Researcher: The target is an extradiol ring-cleavage dioxygenase LigAB LigA subunit domain-containing protein from Chloroflexota.

Target sequence: MATLAQMDRLIGRALFDAEFRALLLADPEQAARQLRYRLDGGQIARIRSLDAQALDEIARRFESAIAQPVQSLSFW

Starting nanobody, numbered sequentially along the chain: QVQLVESGGGSVQAGGSLRLSCAASGQTSSIYAMGWFRQAPGKEREGVAALFVRSGVTYYADSVKGRFTVSLDNAKNTVYLQMNSLKPEDTALYYCAAALRRLFSVLTPESYDYWGQGTQVTVSA

A model of the two together, with the target as the first chain:
């Protein structure tokens, strides 16, 4: 069973890393193993119930609040 | 610089299938993810599917999950979109896109650095 702190790290990484998020939603056990965490059945079921497209929108909104890449700064 | 060229669009009846291809050339070793987007008349461009090149992990919009499959042929630097059980609502101009950096969002067009010209898919009732 993953601790609350481990679950926070798992979800936090999923918000900033679309590749990890896609793996987490498709195969939660494999994603957790990459961080050397173990999930119980309830934690797996909770993760699989997450709305992938809603999470992608949340990630988009968070990214838009951060300064954009160098390309916008280089058109001078 | 990366160039992307889509092909395989056309007209089909509802329930039919099409396979789109996106050939990448140039500095293709820098590609982090390949995405498929579509834009119907009067609508915003929307994400359809994506594939992360190194891991092979795929992502699908809810509207196409179970019907569309994205795949990669590394030897040809070509990503495919197999579209099955097509519906009139799938009618759109389909774009291939490449991202050269880690993504926060898979379905956000602004996150992708290079774009193809698009290939038309028309599904009649």

Modeller: All the structures and outcomes here are computed predictions, and none is a measurement.

Researcher: The first round is Phe52Ile, in the binder's CDR2. The phenylalanine rests against target Ala18 and Glu19. What happens?

Modeller: It scores far below the parent, our starting design. No reliable bound arrangement emerges, so I can only infer that a branched side chain cannot replace the flat ring against this helix.

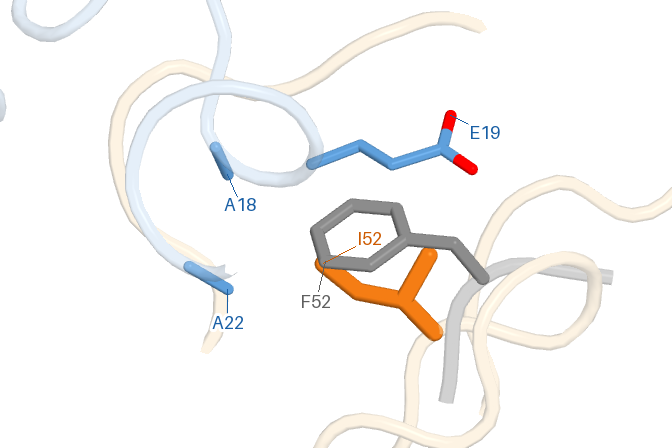
Phe52Ile, with the old side chain gray, the new one orange, and target Ala18, Glu19 and Ala22 blue. Only one of the repeated predictions is pictured each time, with dashes for its possible hydrogen bonds; the text goes by what most predictions agree on, which may be fewer bonds.

Researcher: What about Thr108Ile in CDR3, where the threonine touches target Arg60?

Modeller: That is a poorer predicted binder. Its placement on the target is uncertain, leaving no contacts to explain the loss.

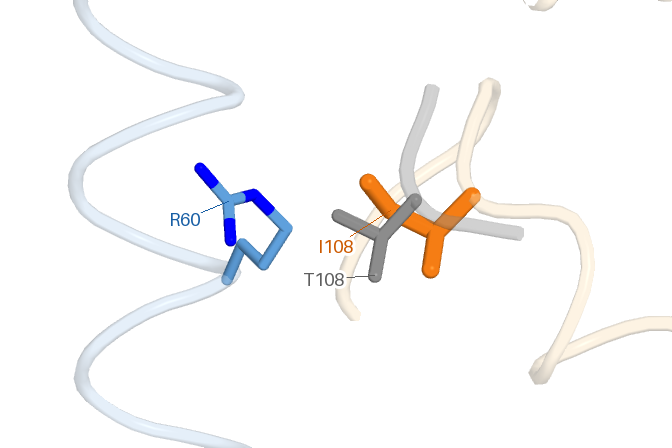
Thr108Ile beside target Arg60.

Researcher: Binder Tyr59 lies against target Ala22 and Ala52 and hydrogen-bonds to the backbone of Ala52 and Gln53. How does Tyr59Arg fare?

Modeller: It scores below the parent, with no dependable pose. Arginine can donate hydrogen bonds, but its flexible chain may be a poor substitute for a rigid ring.

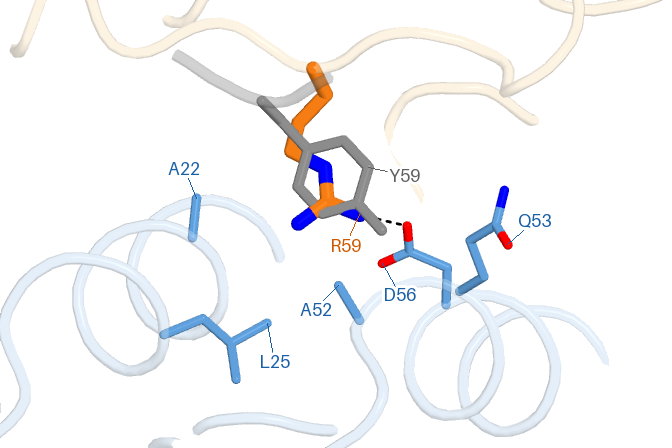
Tyr59Arg with target Ala22, Leu25, Ala52, Gln53 and Asp56.

Researcher: Asp113Leu removes a charge from a CDR3 position with no consistent target contact. Does it matter?

Modeller: The result is about level, and the parent stays. Leucine finds no steady partner either. Contacts from binder Tyr59 to target Ala22 and from binder Leu107 to target Asp56 drop away, apparently at little cost.

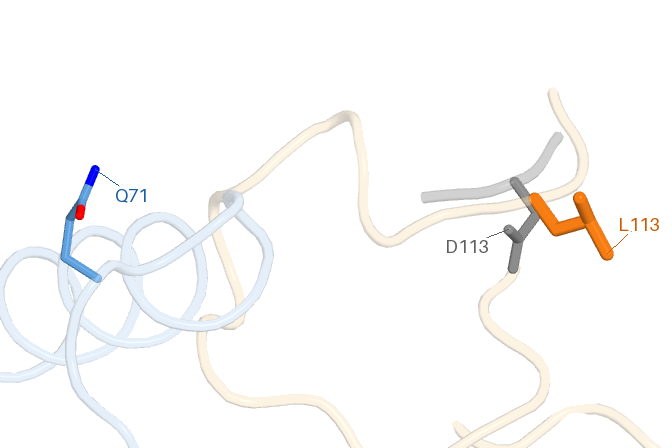
Asp113Leu shown with target Gln71.

Researcher: Next is Tyr59Arg + Leu107Ile. Tyr59 meets target Ala22, Ala52 and Gln53. Leu107, in CDR3, leans on target Gln53 and Asp56, and its backbone hydrogen-bonds to Asp56.

Modeller: The pair scores far below the parent and cannot be placed with confidence. Since Tyr59Arg alone costs less, isoleucine probably adds harm, perhaps by branching so near that backbone bond.

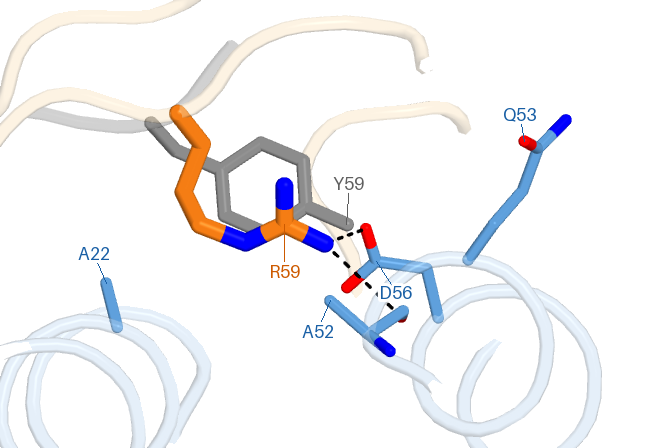
Tyr59Arg among target Ala22, Ala52, Gln53 and Asp56.

Researcher: And Leu107Gly, which removes the side chain touching target Gln53 and Asp56?

Modeller: It is a far better predicted binder and becomes the parent. Gly107 keeps the backbone bond to target Asp56. Binder Tyr59 now rests on target Gln53, giving up its Ala22 contact and its bond to Ala52. Removing bulk may let both the loop and the tyrosine settle against this helix.

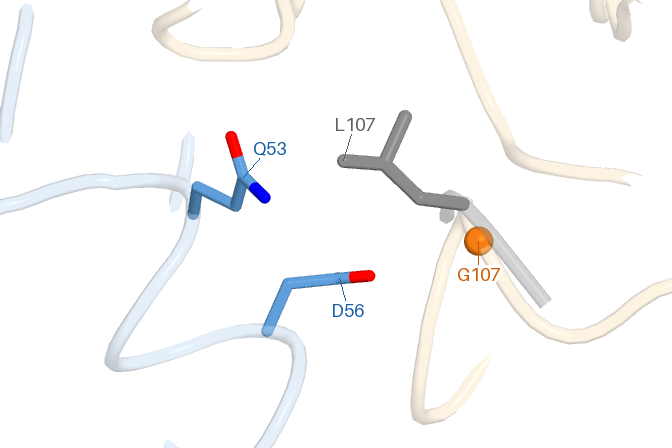
Leu107Gly beside target Gln53 and Asp56.

Researcher: In that parent, binder Tyr59 covers target Ala52, Gln53 and Asp56. What does Tyr59Ser do?

Modeller: It gives a much poorer predicted binder. Serine only grazes target Ala22. A hydroxyl on such a short side chain seemingly cannot replace the ring's broad contact.

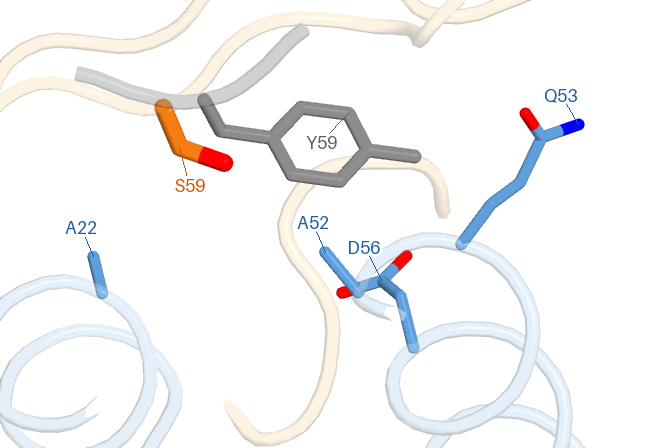
Tyr59Ser with target Ala22, Ala52, Gln53 and Asp56.

Researcher: How about Ser55Asn + Ser111Thr? Ser55 hydrogen-bonds to target Glu19, while Ser111 hardly reaches target Glu63.

Modeller: Together they score below the parent. Asn55 keeps the bond and adds packing against Glu19, Thr111 remains marginal, and binder Arg54 gains a salt bridge to Glu19. Those contacts do not explain the decline, and neither change can be blamed separately.

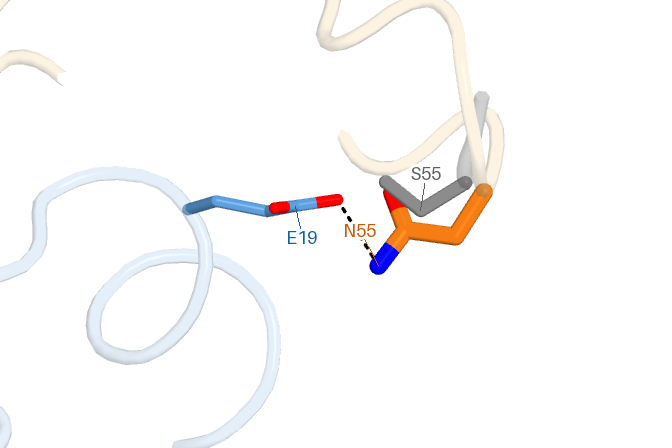
Ser55Asn next to target Glu19.

Researcher: Binder Phe104, in CDR3, sits against target Phe16 and Glu63, with a backbone hydrogen bond to Arg21. What comes of Phe104Leu?

Modeller: It roughly ties with the parent and is not kept. Leucine preserves all those contacts, suggesting that this spot needs hydrophobic bulk but can do without an aromatic ring.

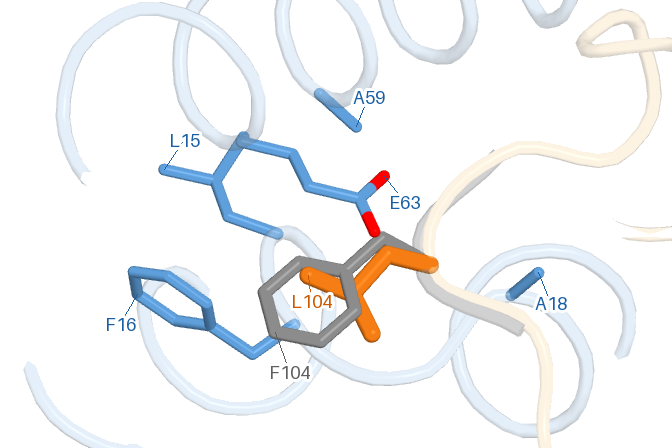
Phe104Leu among target Leu15, Phe16, Ala18, Ala59 and Glu63.

Researcher: And Phe104Val, replacing the same ring against target Phe16 and Glu63?

Modeller: That scores far below the parent. Valine retains the local contacts and adds target Ala59, but binder Gly107 loses its bond to target Asp56, and binder Asp62 leaves target Gln53. Binder Tyr59 picks up target Ala18. A short side chain branched at the beta carbon, next to the backbone, may shift how the whole binder sits.

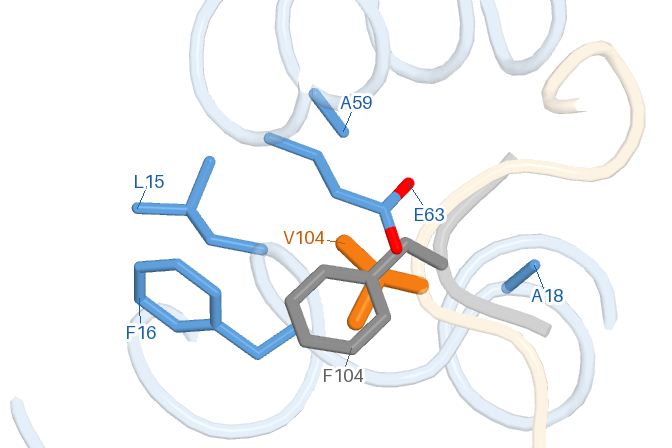
Phe104Val among target Leu15, Phe16, Ala18, Ala59 and Glu63.

Researcher: Thr108Tyr returns to the threonine touching target Arg60. How does it compare?

Modeller: It scores above the parent and is carried forward with Gly107. The ring spans target Asp56, Glu57 and Arg60, and binder Glu110 gains a salt bridge to Arg60. Binder Ser105 trades its hydrogen bond to Asp56 for packing. A broad ring probably covers this helix face in a way that threonine and isoleucine cannot.

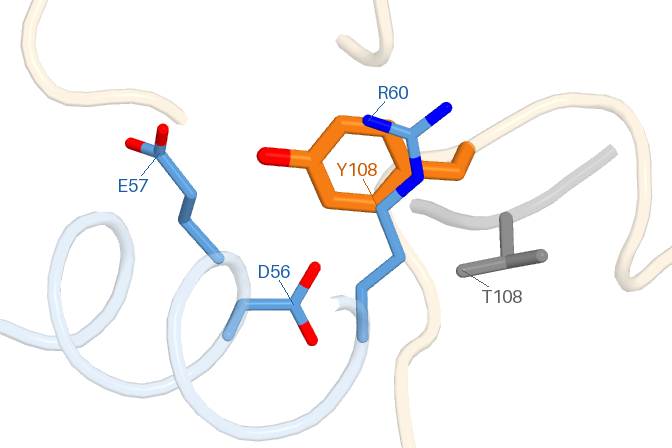
Thr108Tyr with target Asp56, Glu57 and Arg60.

Researcher: On this parent, binder Phe104 touches target Phe16, Glu63 and Ile66 and still bonds to Arg21. What does Phe104Leu do here?

Modeller: Predicted binding is essentially unchanged, so the parent stands. Leucine keeps those partners except Ile66, and binder Ser105 stops resting on target Asp56. Neither lost contact appears essential.

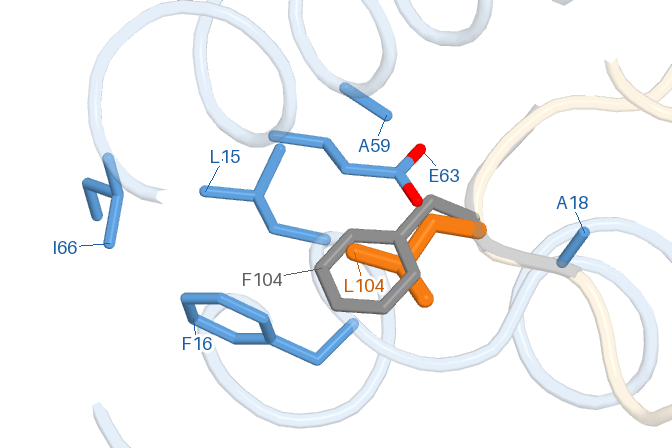
Phe104Leu with target Leu15, Phe16, Ala18, Ala59, Glu63 and Ile66.

Researcher: Tyr108Phe takes the hydroxyl off the ring lying across target Asp56, Glu57 and Arg60. What follows?

Modeller: The two score about alike, and tyrosine stays. Phenylalanine covers the same residues, which points to the ring as the useful part. Even charged side chains have carbon segments that a ring can lie on.

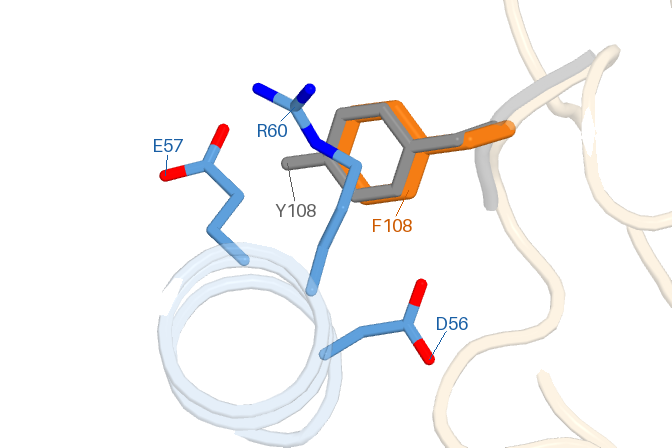
Tyr108Phe beside target Asp56, Glu57 and Arg60.

Researcher: Now Tyr59Leu + Phe104Leu. The tyrosine contacts target Ala52, Gln53 and Asp56, and the phenylalanine target Phe16, Arg21, Glu63 and Ile66.

Modeller: This is a far poorer predicted binder. Leu59 touches only target Ala22, while Leu104 again loses just Ile66. Phe104Leu alone is neutral on this parent, so Tyr59Leu is the likely cause. Like serine, it gives up the surface around target Gln53.

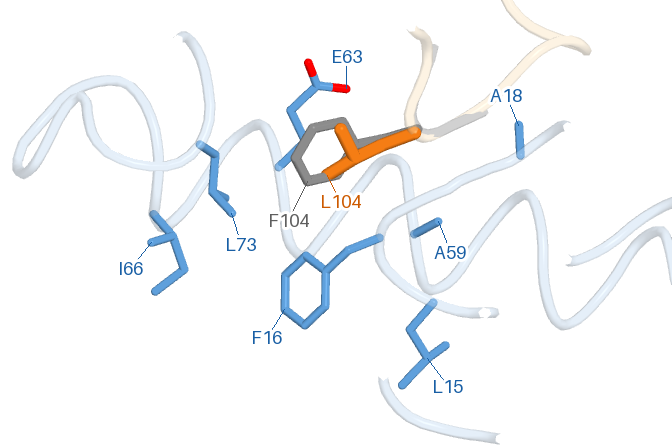
Phe104Leu with target Leu15, Phe16, Ala18, Ala59, Glu63, Ile66 and Leu73.

Researcher: Binder Gly107 meets the target through its backbone bond to Asp56. What about Gly107Ser?

Modeller: It scores far below the parent. Serine keeps that bond and adds another to Asp56, as does binder Ser105, which loses its packing there. Binder Arg102 loses a salt bridge to target Asp17, though it also escapes the like charge of target Arg13. With leucine also well behind glycine, I infer that this position needs glycine's small size or backbone freedom more than extra hydrogen bonds.

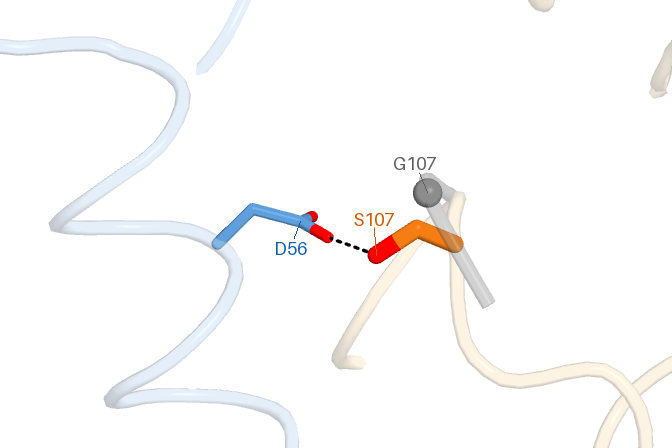
Gly107Ser next to target Asp56.

Researcher: Consider Leu103Ser + Phe104Leu. Leu103 shares a backbone-to-backbone hydrogen bond with target Ala18. Phe104 lies against target Phe16, Glu63 and Ile66 and bonds to Arg21.

Modeller: The pair is a better predicted binder and becomes the parent. Ser103 only brushes target Ala18 and Glu63. Leu104 fits against target Phe16, Ala59 and Glu63, its backbone bonding to both Arg21 and Glu63. At target Glu19, binder Arg54 gains a salt bridge and Ser55 a backbone bond, while Tyr32 loses its hydrogen bond. Binder Arg102 is also no longer near target Arg13.

Because Phe104Leu alone makes no difference, Ser103 appears responsible, at least alongside Leu104. It may act indirectly, by letting the loop rearrange.

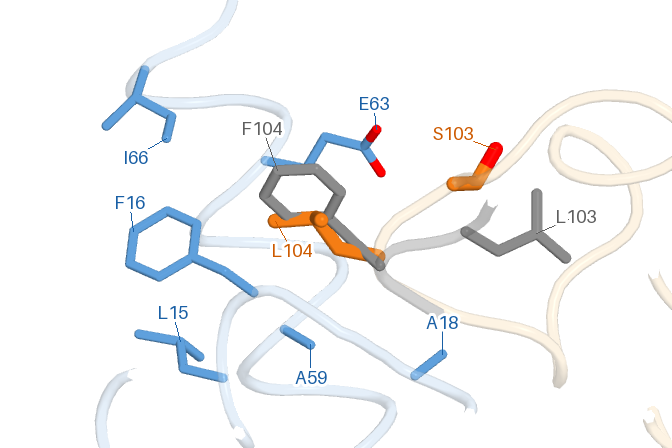
Leu103Ser + Phe104Leu with target Leu15, Phe16, Ala18, Ala59, Glu63 and Ile66.

Researcher: Leu104Ile moves the branch point of the side chain against target Phe16, Ala59 and Glu63. How does that fare?

Modeller: It scores below the parent. Isoleucine touches the same residues but loses the backbone bond to Glu63. Binder Ser55 loses its packing and backbone bond at target Glu19, and binder Ser105 comes off target Asp56. As with valine, beta branching may disturb the loop.

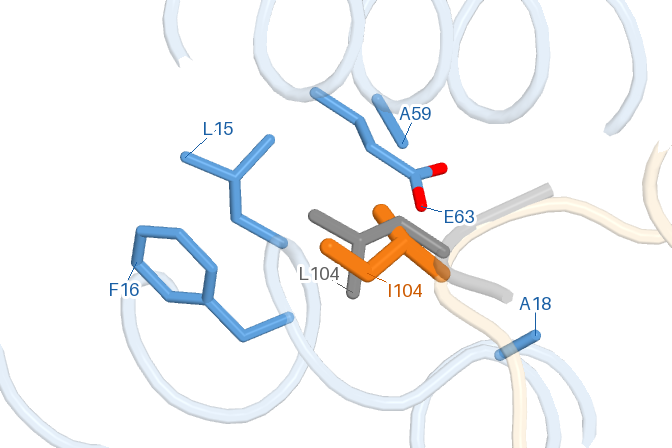
Leu104Ile among target Leu15, Phe16, Ala18, Ala59 and Glu63.

Researcher: Which design is best overall?

Modeller: The one carrying Leu103Ser + Phe104Leu + Leu107Gly + Thr108Tyr. It is a far better predicted binder than the start, with a confidently modelled interface.

Its sequence is: QVQLVESGGGSVQAGGSLRLSCAASGQTSSIYAMGWFRQAPGKEREGVAALFVRSGVTYYADSVKGRFTVSLDNAKNTVYLQMNSLKPEDTALYYCAAALRRSLSVGYPESYDYWGQGTQVTVSA

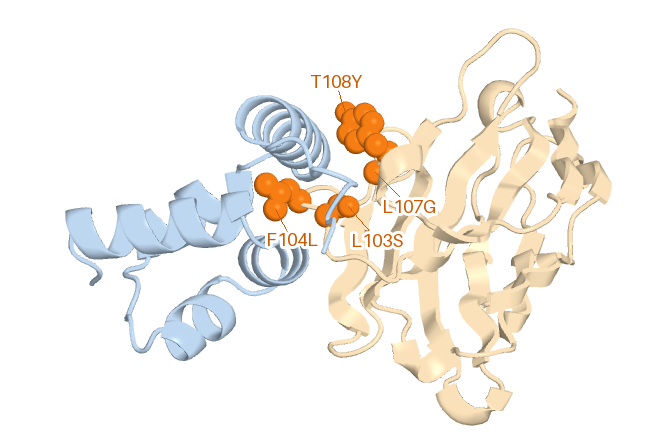
The final complex, with the target pale blue, the binder pale orange and side chains that differ from the start as orange spheres.

Researcher: So what does this target want from a binder?

Modeller: Along the target helix from Ala52 to Arg60, the predictions favor two binder rings and a glycine: tyrosine at 59, tyrosine or phenylalanine at 108, and glycine at 107. The backbones of binder Val106 and Gly107 bond to target Asp56, while binder Glu110 pairs with target Arg60.

Against target Phe16 and Glu63, they favor leucine or phenylalanine at binder position 104, with Ser103 plus Leu104 the best combination seen. On the helix holding target Ala18, Glu19 and Ala22, they favor keeping binder Phe52, with Arg54 and Ser55 as polar partners for that glutamate.

They disfavor replacing the rings at binder positions 52 and 59 with nonaromatic side chains, beta branching at 104, isoleucine at 108, and every side chain tried at 107. On this surface, predicted binding seems to depend more on shape and loop fit than on added hydrogen bonds.